Mutating a nanobody against bee phospholipase A2

The target was phospholipase A2 from Apis dorsata.

Target sequence: IIYPGTLWCGHGNVSSSPDELGRFKHTDSCCRSHDMCPDVMSAGESKHGLTNTASHTRLSCDCDDKFYDCLKNSSDTISSYFVGEMYFNILDTKCYKLEHPVTGCGKRTEGRCLNYTVDKSKPKVYQWFDLRKY

Starting nanobody, numbered sequentially along its chain: QVQLQESGGGLVQAGGSLRLSCTTSGFTVRPVLMSWFRQAPGEEREFVGAIFWNGRIFDYADSVKGRFTISRDNAKNTFYLQMNSLKTEDTAVYYCAALALVNPSDFDAYRYWGQGTQVTVSS

This is the structural model for those sequences.
């Protein structure tokens, strides 16, 4: 039995009952907005000159940052805590965005880069970036 | 194959304490949450509390908040349920359960169960 609130965060779980939607409205709203991200890469898909080698969908950093903030501000603290912990900390996925080519990591905490170094003499390209810890 | 083994059940007087253990092994998919459940005779199985596999507490049932504590060992293969201030209403078979992601992109998950351990609280 999966804990409540996860039905809206996966593509195959959107057929929830109205009762479940009513219990976790704010968390479900965050998941719904995240699912509507206009810029995603399915498992194995190539886009923007990148290939998603993960077994799961990855999203633009704009969408993942919005998802993070949405969950942190949620009134449904228990379900948002569960979803946030699973997506950002346990899944340990990456997001993509345009940025000057990354040359290294200036600061790394808990296996994640907090401060990327870039080559500003070159044009921005799509690259993979770590997510914030939740 | 996944194995969960409870231990530490027994008879204890009301007001006493008991610590249950759940030893885990054999995961080939990503485990994410360890839960304790209990079932009294004639009742449905009841959530007691859960801890994420990284050691963060997820939640406790209202009936046990402040009395029960879930933790994990440094080796991360054993989880504990410390039960304090026990009441006769806590009498049940206690199960540990693990939630593992089958498909991370869909949050599709499977739950694995231990065999259960009897806790009896006498007055």
């Amino acid at each position: 039995i999966i804990y409540p609130g996860t039905l809206w965060c996966g593509h195959g779980n959107v057929s929830s009952s109205p009762d479940e939607l009513g219990r976790f409205k704010h968390t479900d709203s965050c998941c719904r907005s995240h699912d509507m991200c206009p810029d995603v890469m399915s498992a194995g898909e190539s886009k923007h000159g990148l290939t998603n080698t993960a077994s799961h969908t990855r999203l633009s950093c704009d969408c993942d940052d919005k998802f993070y903030d949405c969950l942190k501000n949620s009134s449904d603290t228990i379900s948002s805590y569960f979803v946030g912990e699973m997506y950002f900390n346990i899944l340990d996925t990456k997001c993509y965005k345009l940025e000057h080519p990354v040359t290294g990591c200036g600061k790394r905490t808990e296996g994640r880069c907090l401060n990327y170094t870039v080559d500003k003499s070159k044009p921005k390209v799509y690259q993979w970036f770590d997510l914030r810890k939740y | 194959q996944v194995q969960l083994q409870e231990s530490g059940g027994g008879l204890v007087q009301a007001g006493g304490s008991l610590r249950l253990s759940c030893t885990t092994s054999g995961f080939t998919v990503r485990p994410v949450l360890m839960s304790w459940f209990r079932q009294a005779p004639g009742e449905e199985r009841e959530f007691v509390g859960a801890i994420f596999w990284n050691g963060r507490i997820f939640d406790y049932a209202d009936s046990v908040k402040g009395r029960f504590t879930i933790s994990r060992d440094n080796a991360k293969n054993t989880f504990y349920l410390q039960m304090n201030s026990l009441k006769t209403e806590d009498t049940a078979v206690y199960y540990c359960a693990a939630l593992a992601l089958v498909n991370p992109s869909d949050f599709d998950a499977y739950r694995y169960w231990g065999q259960g351990t009897q806790v009896t609280v006498s007055s």

All structures and binding outcomes here were predicted by computer, not measured.

The first design changed binder arginine 111 to leucine and was predicted to leave the nanobody less able to bind. Arg111, in CDR3, had lain against target Ile1 and hydrogen-bonded to its backbone. A leucine side chain cannot make that bond, which may explain the loss, although the mutant could not be placed reliably. The starting sequence remained the current lead.

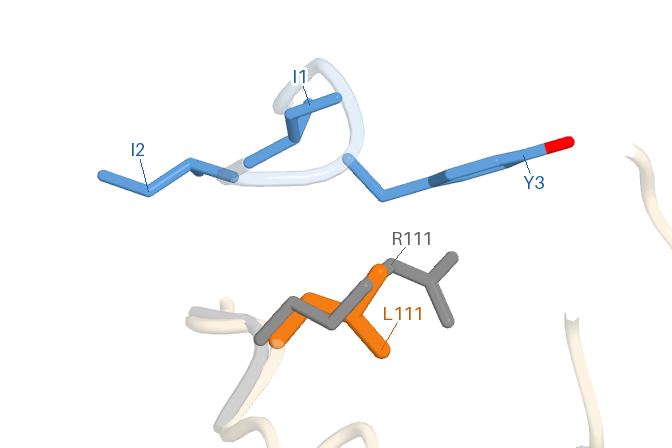
Arginine 111 to leucine near target Ile1, Ile2 and Tyr3, with the old side chain overlaid in gray, the new one in orange and target residues in blue. In every panel, a dashed line is a polar contact in that particular model; only those that persist from model to model count as bonds in the text.

Carrying asparagine 54 to tyrosine and aspartate 106 to histidine, the binder formed a weaker predicted interaction than the current lead. Asn54 in CDR2 had hydrogen-bonded to target Glu85, while Asp106 in CDR3 only grazed target Gly10 and His11. With no dependable structure, neither mutation could be singled out, and both were discarded.

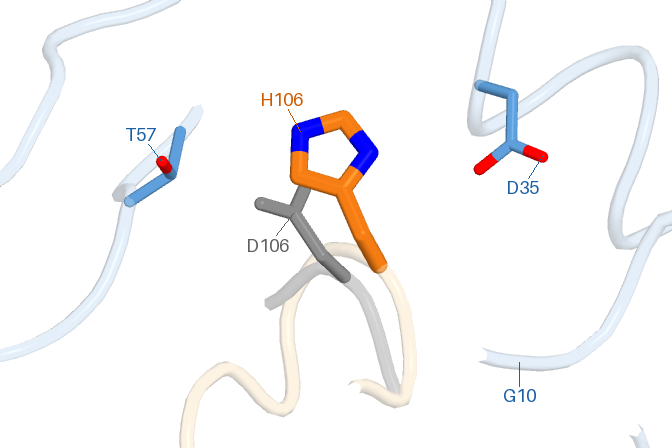
Aspartate 106 to histidine, overlaid near target Gly10, Asp35 and Thr57.

The arginine 30 to valine design was dropped, as it was computed to bind worse. Arg30 in CDR1 had hydrogen-bonded to the backbone of target Ile90 and Leu91. The new arrangement was uncertain, but a short, branched valine probably lacked the reach to engage those residues.

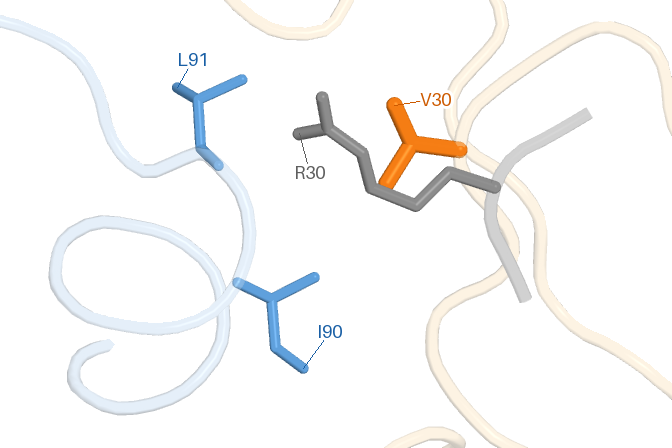
Arginine 30 to valine beside target Ile90 and Leu91.

After arginine 56 to lysine and serine 105 to aspartate, the binder showed a gain in predicted affinity and became the current lead. In CDR2, Lys56 kept the salt bridge to target Glu85, lost a hydrogen bond to the backbone of target Tyr134 and gained packing against target Tyr81. In CDR3, Asp105 preserved serine's contact with target His56 and added hydrogen bonds to the backbone and side chain of target Thr57. A carboxylate accepts such bonds well, but the mutations came together and the binder shifted, so the credit could not be assigned.

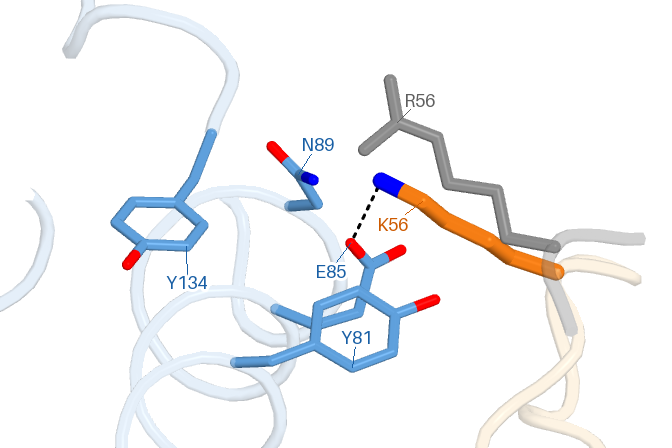
Arginine 56 to lysine among target Tyr81, Glu85, Asn89 and Tyr134.

With tryptophan 53 to tyrosine, phenylalanine 107 to leucine and alanine 109 to leucine swapped in, the nanobody ended up a slightly stronger predicted binder, and all three were kept. Position 53 in CDR2 made no lasting contact before or after. In CDR3, position 107 stayed on target Cys9 and exchanged target Leu7 for Met86. Where alanine had been idle, Leu109 reached target Phe82 and Met86, and its backbone bonded to that of target His11. Better coverage of this hydrophobic helix face may have supplied the small gain.

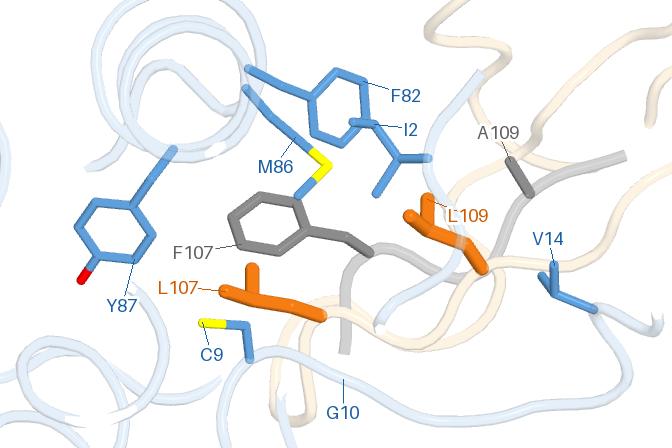
Phenylalanine 107 to leucine and alanine 109 to leucine, with target Cys9, Phe82, Met86 and Tyr87.

As for serine 35 to phenylalanine and aspartate 108 to threonine, the design was modelled to bind far worse and was set aside. Ser35 in CDR1 had no persistent target contact, whereas Asp108 in CDR3 rested on target His11. A bulky ring at 35 might have disturbed the nanobody's own packing, but no trustworthy structure emerged to test that idea.

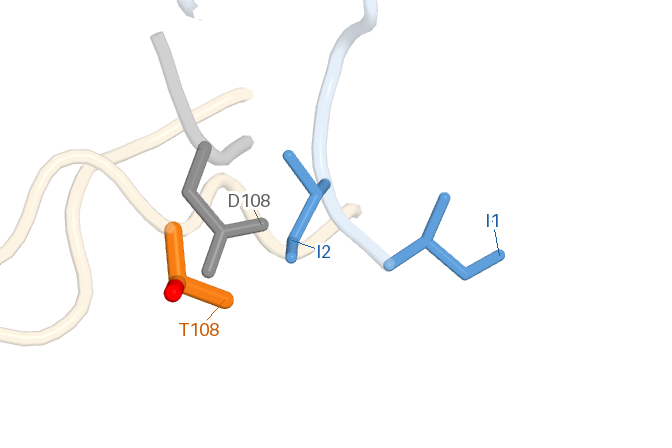
Aspartate 108 to threonine, overlaid near target Ile1 and Ile2.

The design with leucine 107 to isoleucine and tyrosine 110 to histidine was expected to bind about as well as the current lead, which was retained. Ile107 kept target Cys9 but not Met86, and His110 in CDR3 gave up tyrosine's hydrogen bond and packing with target Asn13. New contacts in the shifted complex, including binder Phe37 on target Tyr3, may have compensated.

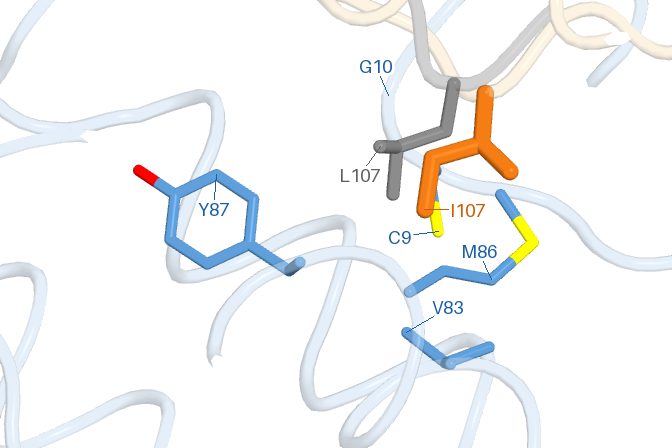
Leucine 107 to isoleucine among target Cys9, Val83, Met86 and Tyr87.

Carrying leucine 99 to methionine, the binder roughly matched the current lead in predicted strength, and the mutation was not adopted. This CDR3 side chain moved from target Phe82 to Pro4, trading one nonpolar partner for another. Changes elsewhere seemed to cancel: binder Asp108 gained a hydrogen bond to target His11, while binder Arg30 lost its bond to target Leu91.

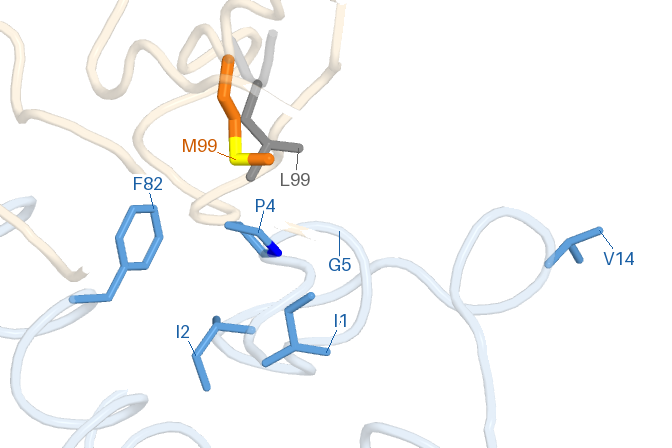
Leucine 99 to methionine near target Pro4, Val14 and Phe82.

The arginine 111 to phenylalanine design was rejected, with far worse predicted binding. In the current lead, Arg111 formed a salt bridge with target Glu20, which an uncharged ring could not replace. The mutant's placement was unresolved, but together with the earlier leucine it suggested that hydrophobic side chains suited this position poorly.

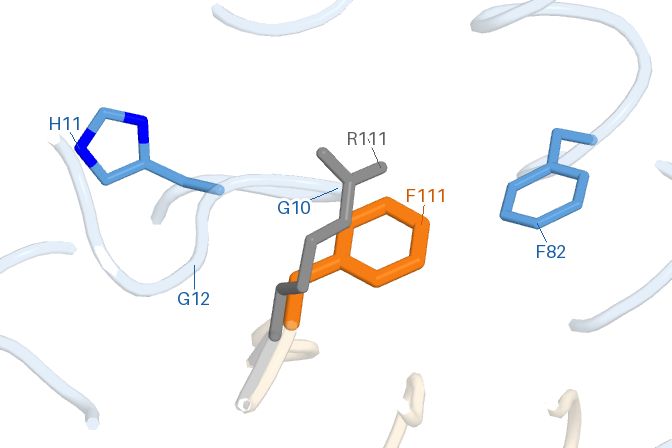
Arginine 111 to phenylalanine, overlaid near target Gly10, His11, Gly12 and Phe82.

After aspartate 108 to glutamate, the binder showed a slight gain in computed affinity and became the current lead. Asp108 had touched target His11, but the longer glutamate found no stable partner. As the binder shifted, its Tyr110 met target Tyr3, its Leu109 lost the backbone bond to target His11, and its Arg111 lost the salt bridge. These contacts did not readily explain the gain.

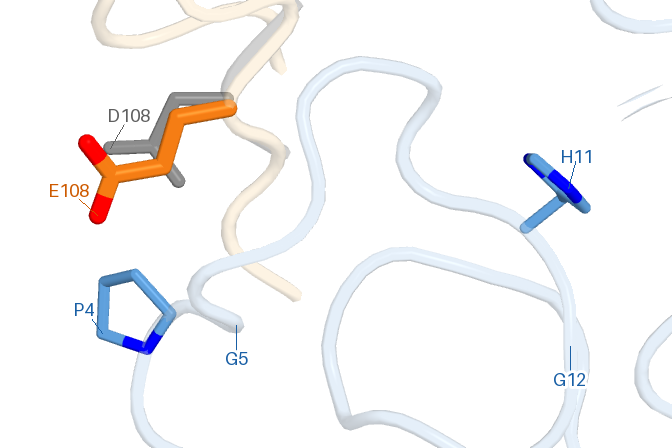
Aspartate 108 to glutamate near target Pro4, Gly5, His11 and Gly12.

Swapping in aspartate 105 to isoleucine and aspartate 106 to isoleucine gave a far weaker predicted binder, and neither was kept. Ile105 lay against target Thr57 and Leu59 but could not reproduce aspartate's hydrogen bonds to Thr57. Position 106, formerly just brushing target Cys9, gained backbone bonds with target Gly10 and His11. These apparently failed to offset the losses, which included binder Phe52 leaving target Ile90.

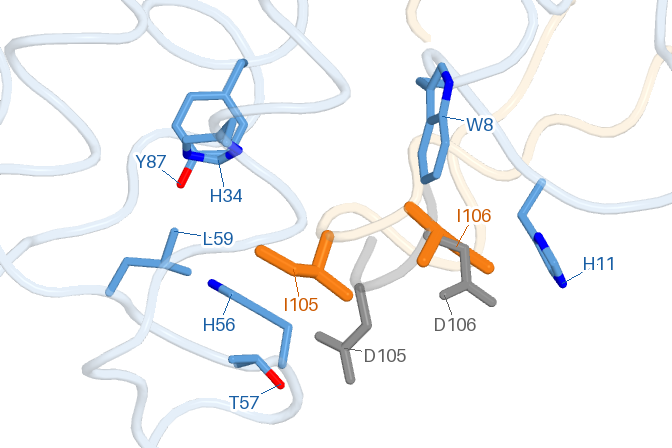
Aspartates 105 and 106 to isoleucine, with target His11, His56, Thr57 and Leu59.

As for arginine 30 to methionine and glutamate 108 to leucine, predicted binding ended up about as before, so the current lead stood. Met30 lost arginine's hydrogen bonds but still packed against target Ile90 and Leu91, and Leu108 found target Trp8. Given the valine result, length may have mattered more than charge at 30, though Leu108 could have masked a cost.

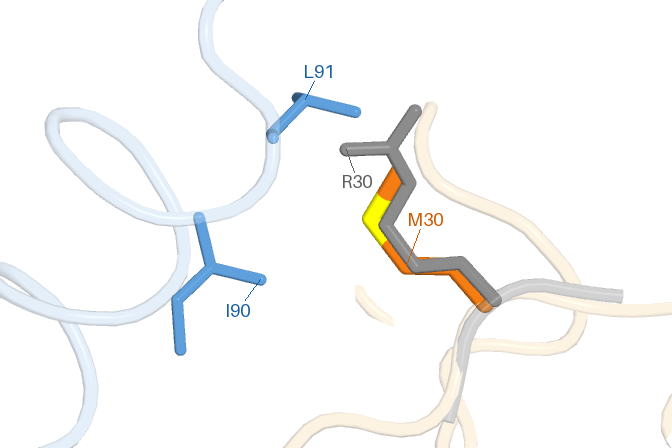
Arginine 30 to methionine beside target Ile90 and Leu91.

The proline 104 to lysine design was predicted to leave the nanobody less able to bind and was discarded. Pro104 in CDR3 had nestled against target His56 and Leu91, whereas lysine contacted target Ser55. Binder Arg30 also lost its hydrogen bonds to the target backbone. Proline's compact, rigid ring probably both fitted this spot and shaped the loop.

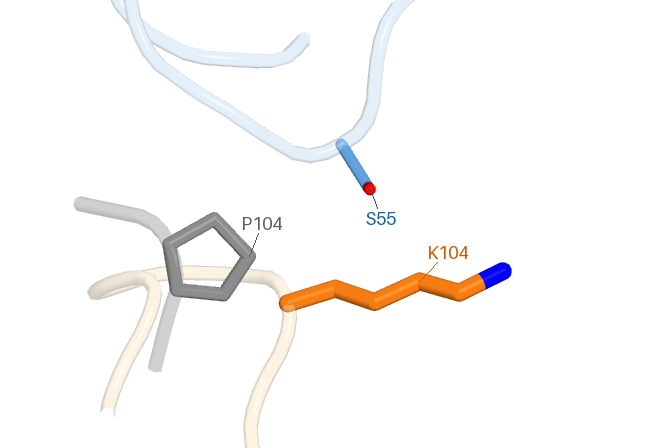
Proline 104 to lysine, overlaid near target Ser55.

Carrying leucine 33 to tryptophan and phenylalanine 52 to isoleucine, the binder formed a far weaker modelled interaction, and the current lead was unchanged. Leu33 in CDR1 had touched target Phe82, and Phe52 in CDR2 had covered target Tyr81, Phe82, Glu85 and Ile90. Enlarging one while shrinking the other plausibly spoiled the fit against the helix, although the new geometry remained uncertain.

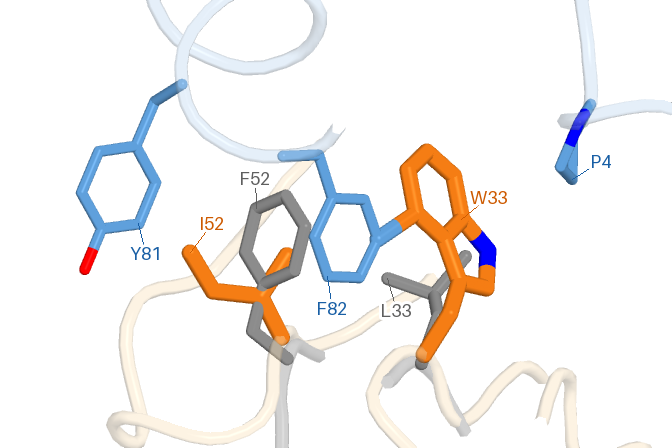
Leucine 33 to tryptophan and phenylalanine 52 to isoleucine, overlaid near target Pro4, Tyr81 and Phe82.

After tyrosine 110 to glutamate and arginine 111 to glutamate, the binder gained predicted affinity and became the current lead. Tyr110 had packed against target Ile2, Tyr3 and Pro4, while Glu110 had no consistent partner. Arg111 by then only skimmed target Ile1 and Ile2, but Glu111 hydrogen-bonded to the Ile1 backbone. An acid may suit the target's amino terminus, which can carry a positive charge. The binder also shifted, bringing its Val32 onto target Phe82 and its Phe47 and Asp59 to target Tyr3, and neither mutation was tested alone.

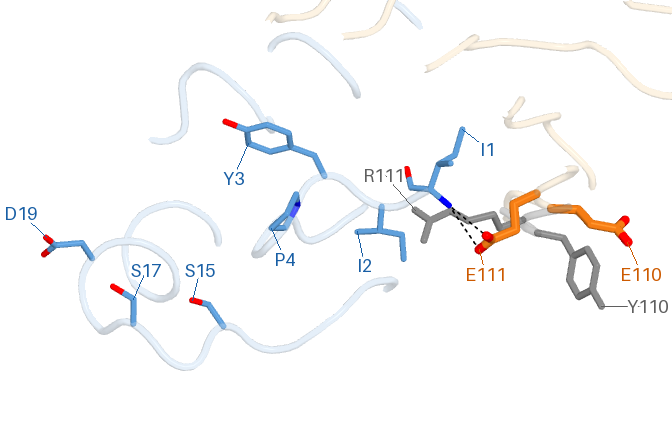
Tyrosine 110 and arginine 111 to glutamate, near target Ile1, Ile2, Tyr3 and Pro4.

With valine 32 to phenylalanine swapped in, the nanobody ended up a far weaker predicted binder, and the mutation was dropped. Val32 in CDR1 had fitted against target Phe82, Met86 and Ile90. The mutant could not be positioned with confidence, but the ring was probably too large for that space.

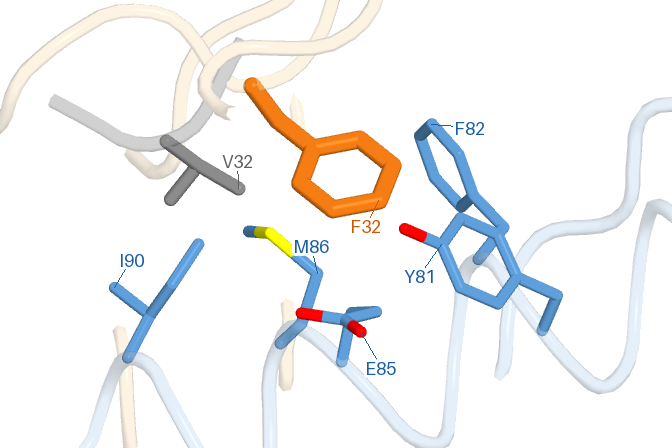
Valine 32 to phenylalanine among target Phe82, Met86 and Ile90.

The best design combined Tyr53, Lys56, Asp105, Leu107, Glu108, Leu109, Glu110 and Glu111. It was predicted to bind far better than the starting nanobody, with moderate confidence in its modelled interface.

Final sequence: QVQLQESGGGLVQAGGSLRLSCTTSGFTVRPVLMSWFRQAPGEEREFVGAIFYNGKIFDYADSVKGRFTISRDNAKNTFYLQMNSLKTEDTAVYYCAALALVNPDDLELEEYWGQGTQVTVSS

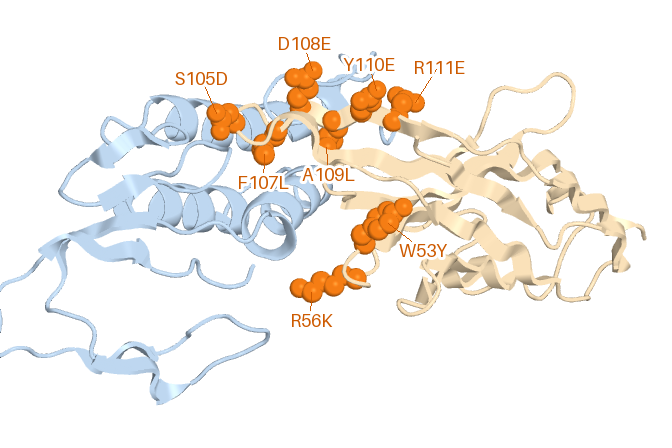
The final complex, with the target in pale blue, the binder in pale orange and mutated side chains as orange spheres.

Overall, the predictions favored closely fitted hydrophobic side chains on the target helix bearing Tyr81, Phe82, Met86 and Ile90. The binder supplied a small Val32, aromatic Phe52 and Phe58, and leucines at 33, 99, 101, 107 and 109. Around this core they favored a long side chain at binder position 30, proline at 104, and Asn54 and a positive residue at 56 facing target Glu85. Binder Asp105 at target Thr57 and binder Glu111 at target Ile1 also appeared favorable, though each arrived with another mutation.

The predictions argued against a bulky ring at binder position 32, valine at 30, lysine at 104 and hydrophobic residues at 111. On the less specific evidence of paired mutations, they also discouraged enlarging 33, 35 or 54, shrinking Phe52, and replacing the acids at 105 and 106 with hydrophobic side chains.